# Engineering an antibody Fv against TBC1D23

How does an antibody grip a surface that water already satisfies? The site considered here, on TBC1 domain family member 23 (TBC1D23), combines a polar, glycine-containing loop with helices bearing charged and aromatic side chains. A binder must replace the hydrogen bonds to water that it breaks while fitting the shape beneath.

Target sequence: QLPADLRAKVWKIALNVVGKGDSLASWDGCLDLPEQSIIHKDCQELIDRLSVPEDEKSVLLLDIESVITFYCKSRNVKYSSCLGWIHLLRPLVHLRLPRSDLYNCFYAIMNKYIPRDCFLKGRPFHLFRLLLQYHEPELCSFLDTKKMTPDSYALNWLGSLFSYYCSTEVTQAIWDGYLQQA

Starting Fv: VH: EVQLVQSGAEVKKPGESLKISCKGSGYSFTSYWIGWVRQMPGKGLEWMGIIYPGDSDTRYSPSFQGQVTISADKSITTAYLQWSSLKASDTAMYYCARLDYGDYGWFDPWGQGTLVTVSS VL: DIVMTQTPLSSPVTLGQPASISCRSSQSLVHSDGNTYLSWLQQRPGQPPRLLIYKISNRFSGVPDRFSGSGAGTDFTLKISRVEAEDVGVYYCMQATHWPYTFGGGTKVEIK

Residues are numbered sequentially along each chain, rather than by an antibody scheme. All structures and binding effects are computed, so experiments might show something different.

## Heavy-chain Asp55Tyr with light-chain His31Tyr/Ser32Asn/Trp99Leu

Heavy-chain Asp55 forms a salt bridge with target Lys20 and rests against Tyr107 and Asn111. Light-chain His31 hydrogen-bonds to target Asp22, which Ser32 grazes, and Trp99 lies against target Ser26. Compared with the starting Fv, this mutant is predicted to reduce affinity greatly and is discarded.

No reliable binding orientation emerges. Disturbing several contacts at once probably costs too much, but no single change can be blamed.

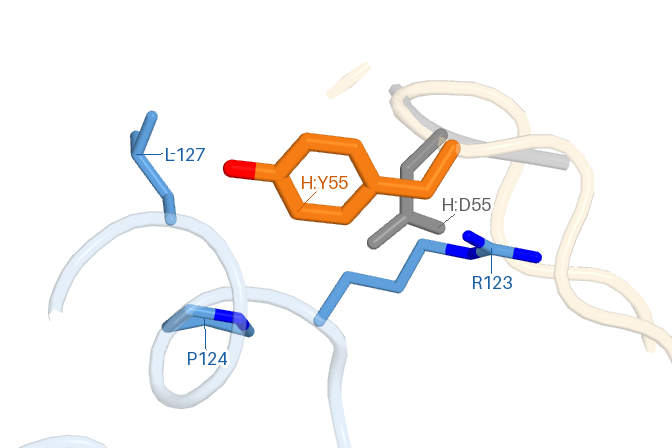
Heavy-chain Asp55Tyr, with the old binder overlaid on the new pose, shows the old side chain in gray, the new in orange, and target Arg123, Pro124 and Leu127 in blue. These views use one predicted model apiece and draw its polar contacts as dashes; the discussion ignores those that don't recur across predictions.

## Light-chain Asp33Glu/His98Arg/Trp99Phe/Tyr101Leu

Of these four residues, only Trp99 touches the target consistently, at Ser26. The modelled complex is slightly tighter than the starting one, and this mutant becomes the working design.

Phe99 keeps the Ser26 contact, and heavy-chain Asp55 gains a backbone hydrogen bond to target Asn111. A smaller aromatic ring evidently suffices, although the gain belongs to the changes as a group.

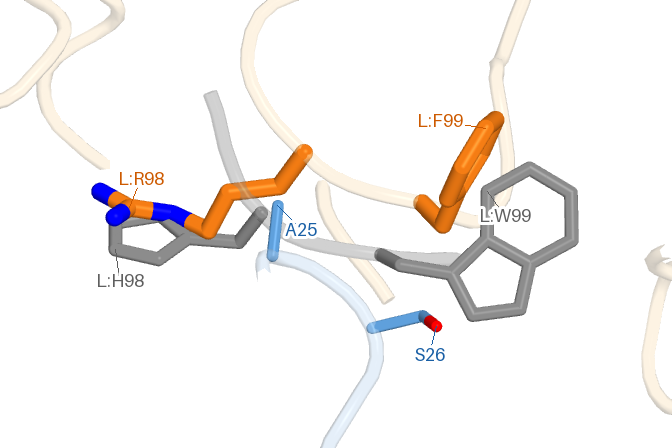
Light-chain Trp99Phe/His98Arg is shown with target Ala25 and Ser26.

## Light-chain Ser32Arg/Arg98His

Neither Ser32 nor Arg98 makes a lasting target contact. The predicted change in binding is negligible, so the working design stands.

Arg32 approaches the similarly charged target Arg99, and His98 brushes target Ala25. Heavy-chain Tyr101 gains loop contacts while heavy-chain Thr30 loses a hydrogen bond to target Asn16. Such gains and penalties may cancel.

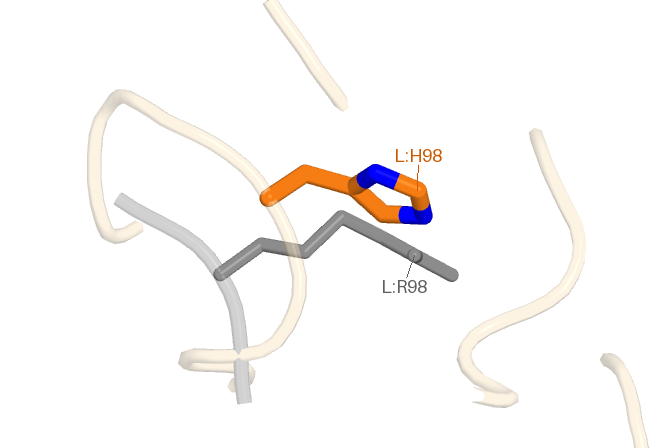
Light-chain Arg98His is shown with no target residue near enough to draw.

## Heavy-chain Trp33Glu/Gly102His

Trp33 lies against target Lys20 and hydrogen-bonds to its backbone, while Gly102 skims target Gly19 and Gly21. With both changes made, predicted binding drops sharply, and neither is kept.

The mutant cannot be placed confidently. Glutamate removes a broad ring from beside the lysine, and histidine may crowd the loop. Either could account for the loss.

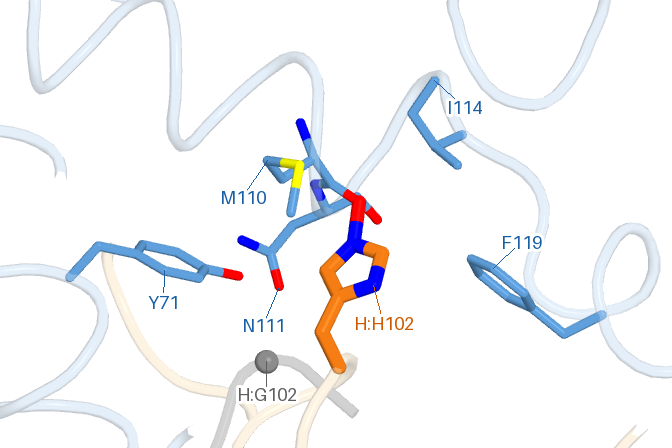
Heavy-chain Gly102His, with the old binder overlaid on the new pose, is shown with target Tyr71, Met110, Asn111, Ile114 and Phe119.

## Heavy-chain Tyr101Trp with light-chain Glu33Asp/Arg98His

In the working design, heavy-chain Tyr101 only grazes target Gly19, and the two light-chain residues have no stable partners. These changes are predicted to leave affinity about the same and are not adopted.

Trp101 settles against target Ala25, which His98 also brushes. The larger ring seems to fit, but contact with one alanine probably offers little.

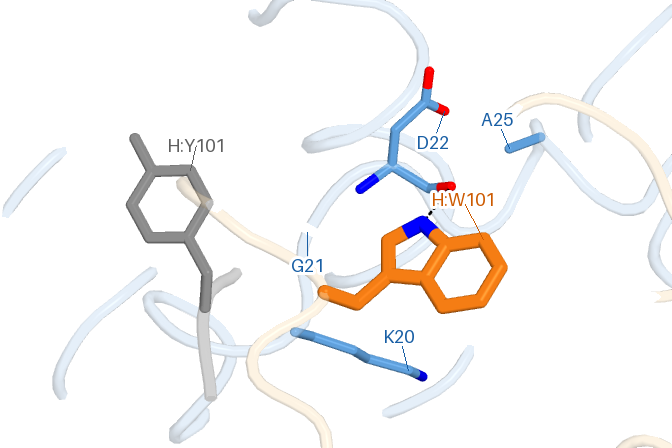
Heavy-chain Tyr101Trp, with the old binder overlaid on the new pose, is shown with target Lys20, Gly21, Asp22 and Ala25.

## Heavy-chain Asp57Gly/Asp103Arg

Asp57 forms a salt bridge with target Lys20 and presses against both it and Tyr107. Asp103 has no persistent contact. The mutant is expected to bind far less tightly than the working design and is set aside.

No dependable pose is found. Glycine removes side-chain packing and may loosen CDR-H2, while arginine adds bulk and positive charge to CDR-H3. Their effects cannot be separated.

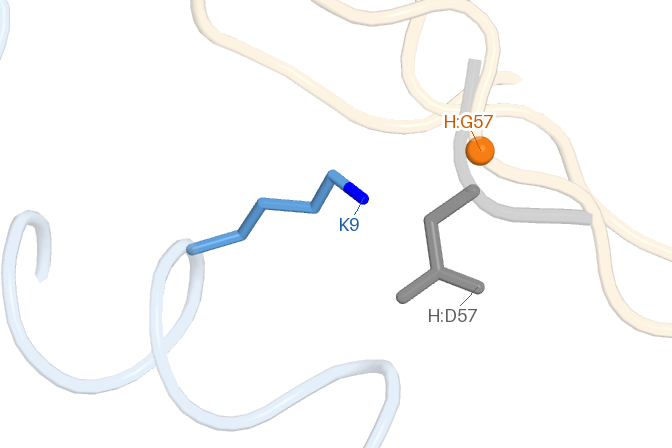
Heavy-chain Asp57Gly, with the old binder overlaid on the new pose, is shown with target Lys9.

## Heavy-chain Gly54Asp/Ser56Glu with light-chain Ser32Arg/Arg98His

Heavy-chain Ser56 lightly touches target Tyr107, and the other three residues make no steady contact. The computed effect is an increase in binding, and all four changes enter the working design.

Asp54 now meets target Asn16 and forms a salt bridge with target Lys112. Glu56 still only grazes Tyr107, and Arg32 again sits near target Arg99. Because the light-chain pair was neutral alone, the heavy-chain pair probably supplies the gain, most plausibly by giving Lys112 an acidic partner.

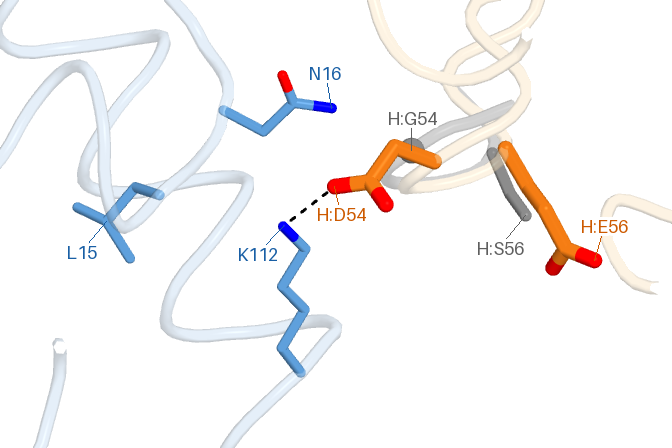
Heavy-chain Gly54Asp/Ser56Glu is shown with target Leu15, Asn16 and Lys112.

## Heavy-chain Ile50Met/Asp103Tyr with light-chain Arg32Glu

Ile50 and Asp103 lack stable target contacts, while Arg32 lies near target Arg99. Relative to the working design, the mutant is predicted to roughly preserve affinity, and it is not retained.

Tyr103 reaches target Gly19, and the like-charge pairing disappears. However, heavy-chain Asp55 loses its hold on target Asn111 and light-chain His31 its packing against target Asp22, which may offset those benefits.

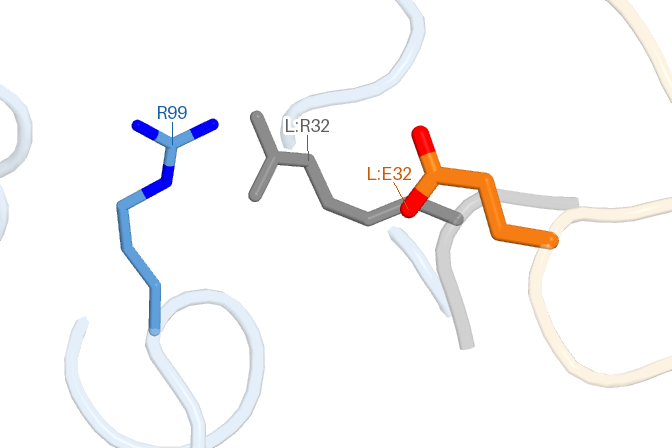
Light-chain Arg32Glu is shown with target Arg99.

## Heavy-chain Ile50Met/Asp103Glu

The same two heavy-chain residues, neither in regular contact with the target, now change while light-chain Arg32 stays. The modelled complex is tighter, making this the working design.

Neither Met50 nor Glu103 acquires a steady partner, so the contacts do not explain the improvement.

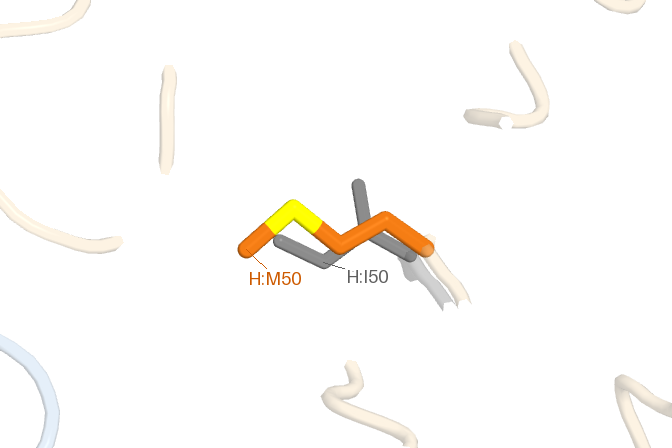
Heavy-chain Ile50Met is shown with no target residue near enough to draw.

## Light-chain Arg32Glu

This time the arginine near target Arg99 has its charge reversed alone. The predicted difference in binding is essentially nil, and Arg32 remains.

Glu32 lies near target Asp22, apparently exchanging one repulsion for another. With both charges nearby on the target, neither sign has an obvious advantage.

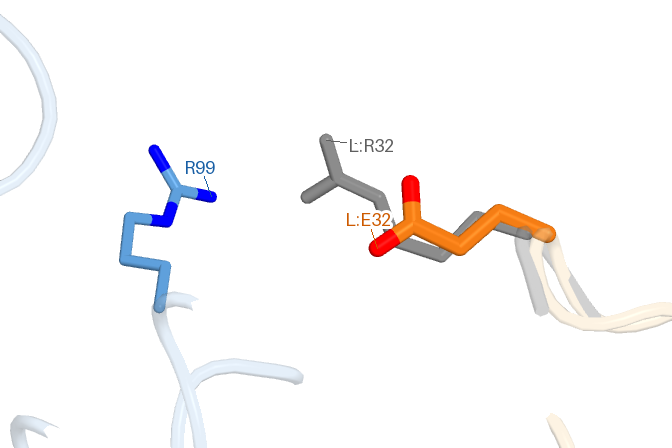
Light-chain Arg32Glu is drawn with target Arg99.

## Heavy-chain Thr30Asp

Thr30 hydrogen-bonds through its backbone to target Asn16. When aspartate replaces it, predicted binding holds level, and the working design is unchanged.

Asp30 makes the same bond. A main-chain contact depends little on the side chain, which probably explains the tolerance.

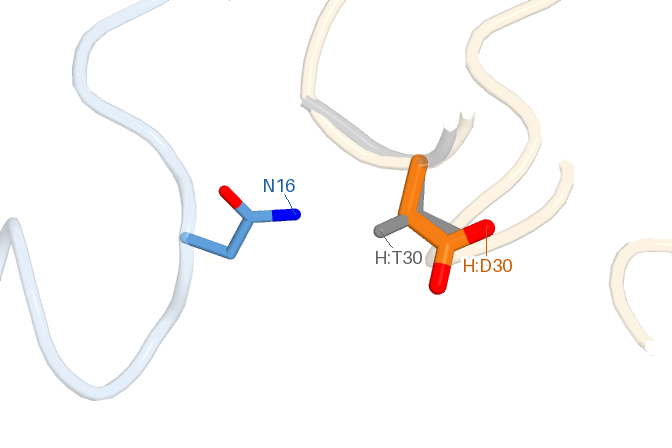
Heavy-chain Thr30Asp is shown with target Asn16.

## Heavy-chain Thr30Asp/Gly35Ala

The change beside target Asn16 is now combined with one at Gly35, which has no lasting target contact. The pair is predicted to maintain about the same affinity and is not carried forward.

The backbone bond persists and Ala35 finds no target partner, suggesting that its methyl group is simply accommodated.

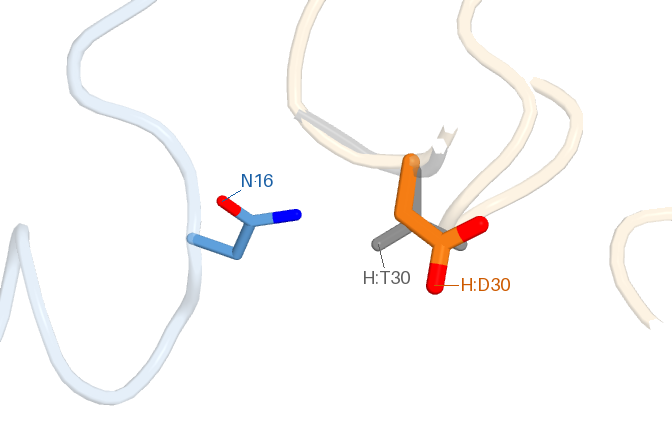
Heavy-chain Thr30Asp is drawn with target Asn16.

## Heavy-chain Leu99His with light-chain Arg32Glu

Leu99 makes no consistent target contact, and Arg32 neighbors target Arg99. This mutant is expected to bind about as tightly as the working design, which stays in place.

Neither new side chain engages the target steadily. Elsewhere, the heavy chain gains contacts with target Gly19 and Lys112 but loses some with Asn111 and Lys20, apparently an even trade.

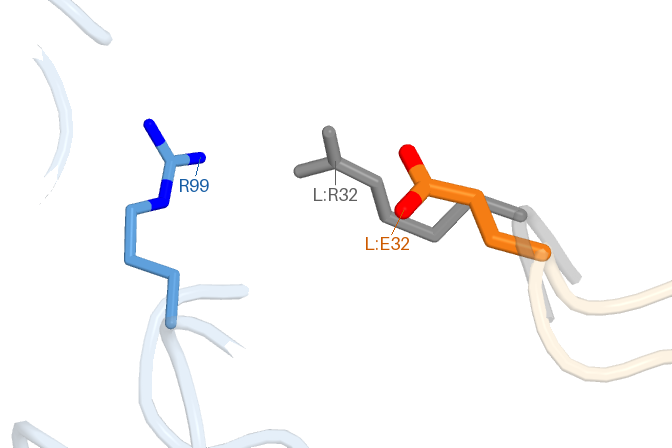
Light-chain Arg32Glu appears with target Arg99.

## Heavy-chain Asp55Gln/Asp57Met

Both aspartates form salt bridges with target Lys20 and lean on Tyr107, and Asp55 also contacts target Asn111. The computed change in binding is negligible, and the aspartates are kept.

Gln55 hydrogen-bonds to Lys20 and still meets Tyr107 and Asn111, while Met57 lies against Lys20 and Tyr107. Packing and hydrogen bonding may therefore substitute for charge here, although a new salt bridge from light-chain Arg32 to target Asp63 could also compensate.

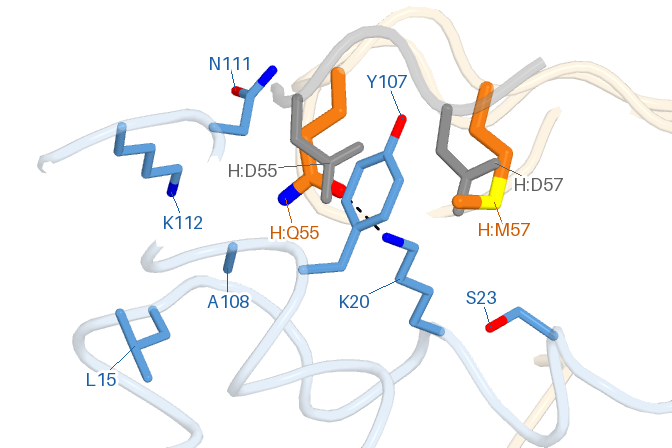
Heavy-chain Asp55Gln/Asp57Met is shown with target Leu15, Lys20, Ser23, Tyr107, Ala108, Asn111 and Lys112.

## Heavy-chain Ile50Met/Gly54Asp/Ser56Glu/Asp103Glu with light-chain Ser32Arg/Asp33Glu/Trp99Phe/Tyr101Leu

The best design overall carries these eight changes, with light-chain position 98 back at histidine. It is predicted to bind far better than the starting Fv, with moderate confidence in the modelled interface.

Final Fv: VH: EVQLVQSGAEVKKPGESLKISCKGSGYSFTSYWIGWVRQMPGKGLEWMGMIYPDDEDTRYSPSFQGQVTISADKSITTAYLQWSSLKASDTAMYYCARLDYGEYGWFDPWGQGTLVTVSS VL: DIVMTQTPLSSPVTLGQPASISCRSSQSLVHREGNTYLSWLQQRPGQPPRLLIYKISNRFSGVPDRFSGSGAGTDFTLKISRVEAEDVGVYYCMQATHFPLTFGGGTKVEIK

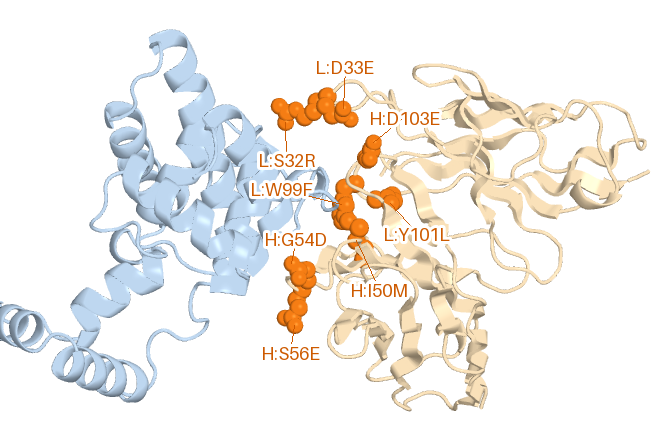
The final complex shows the target in pale blue, the binder in pale orange, and side chains that differ from the start as orange spheres.

The predictions favor a binder that surrounds target Lys20. Heavy-chain Trp33 and Tyr52 provide aromatic packing and hydrogen bonds to the loop backbone. Heavy-chain positions 55 and 57 suit side chains that reach both Lys20 and Tyr107, whether two aspartates or glutamine with methionine. Acids at heavy-chain 54 and 56 are favored together, with Asp54 facing target Lys112.

Around this center, heavy-chain Thr30 and Ser31 hold target Asn16, and heavy-chain Arg59, never varied, contacts target Ser23, Ser26 and Phe70. Light-chain His31 hydrogen-bonds to target Asp22, while aromatic rings at heavy-chain 101 and light-chain 99 cover the loop and adjoining helix. Heavy-chain Met50 and Glu103 are favored jointly for unclear reasons, whereas charge at light-chain 32 matters little.

The predictions disfavor combinations that strip the ring from heavy-chain 33 while enlarging Gly102, remove the side chain at heavy-chain 57 while making 103 basic, or replace heavy-chain Asp55 and the light-chain contacts to target Asp22 and Ser26 all at once.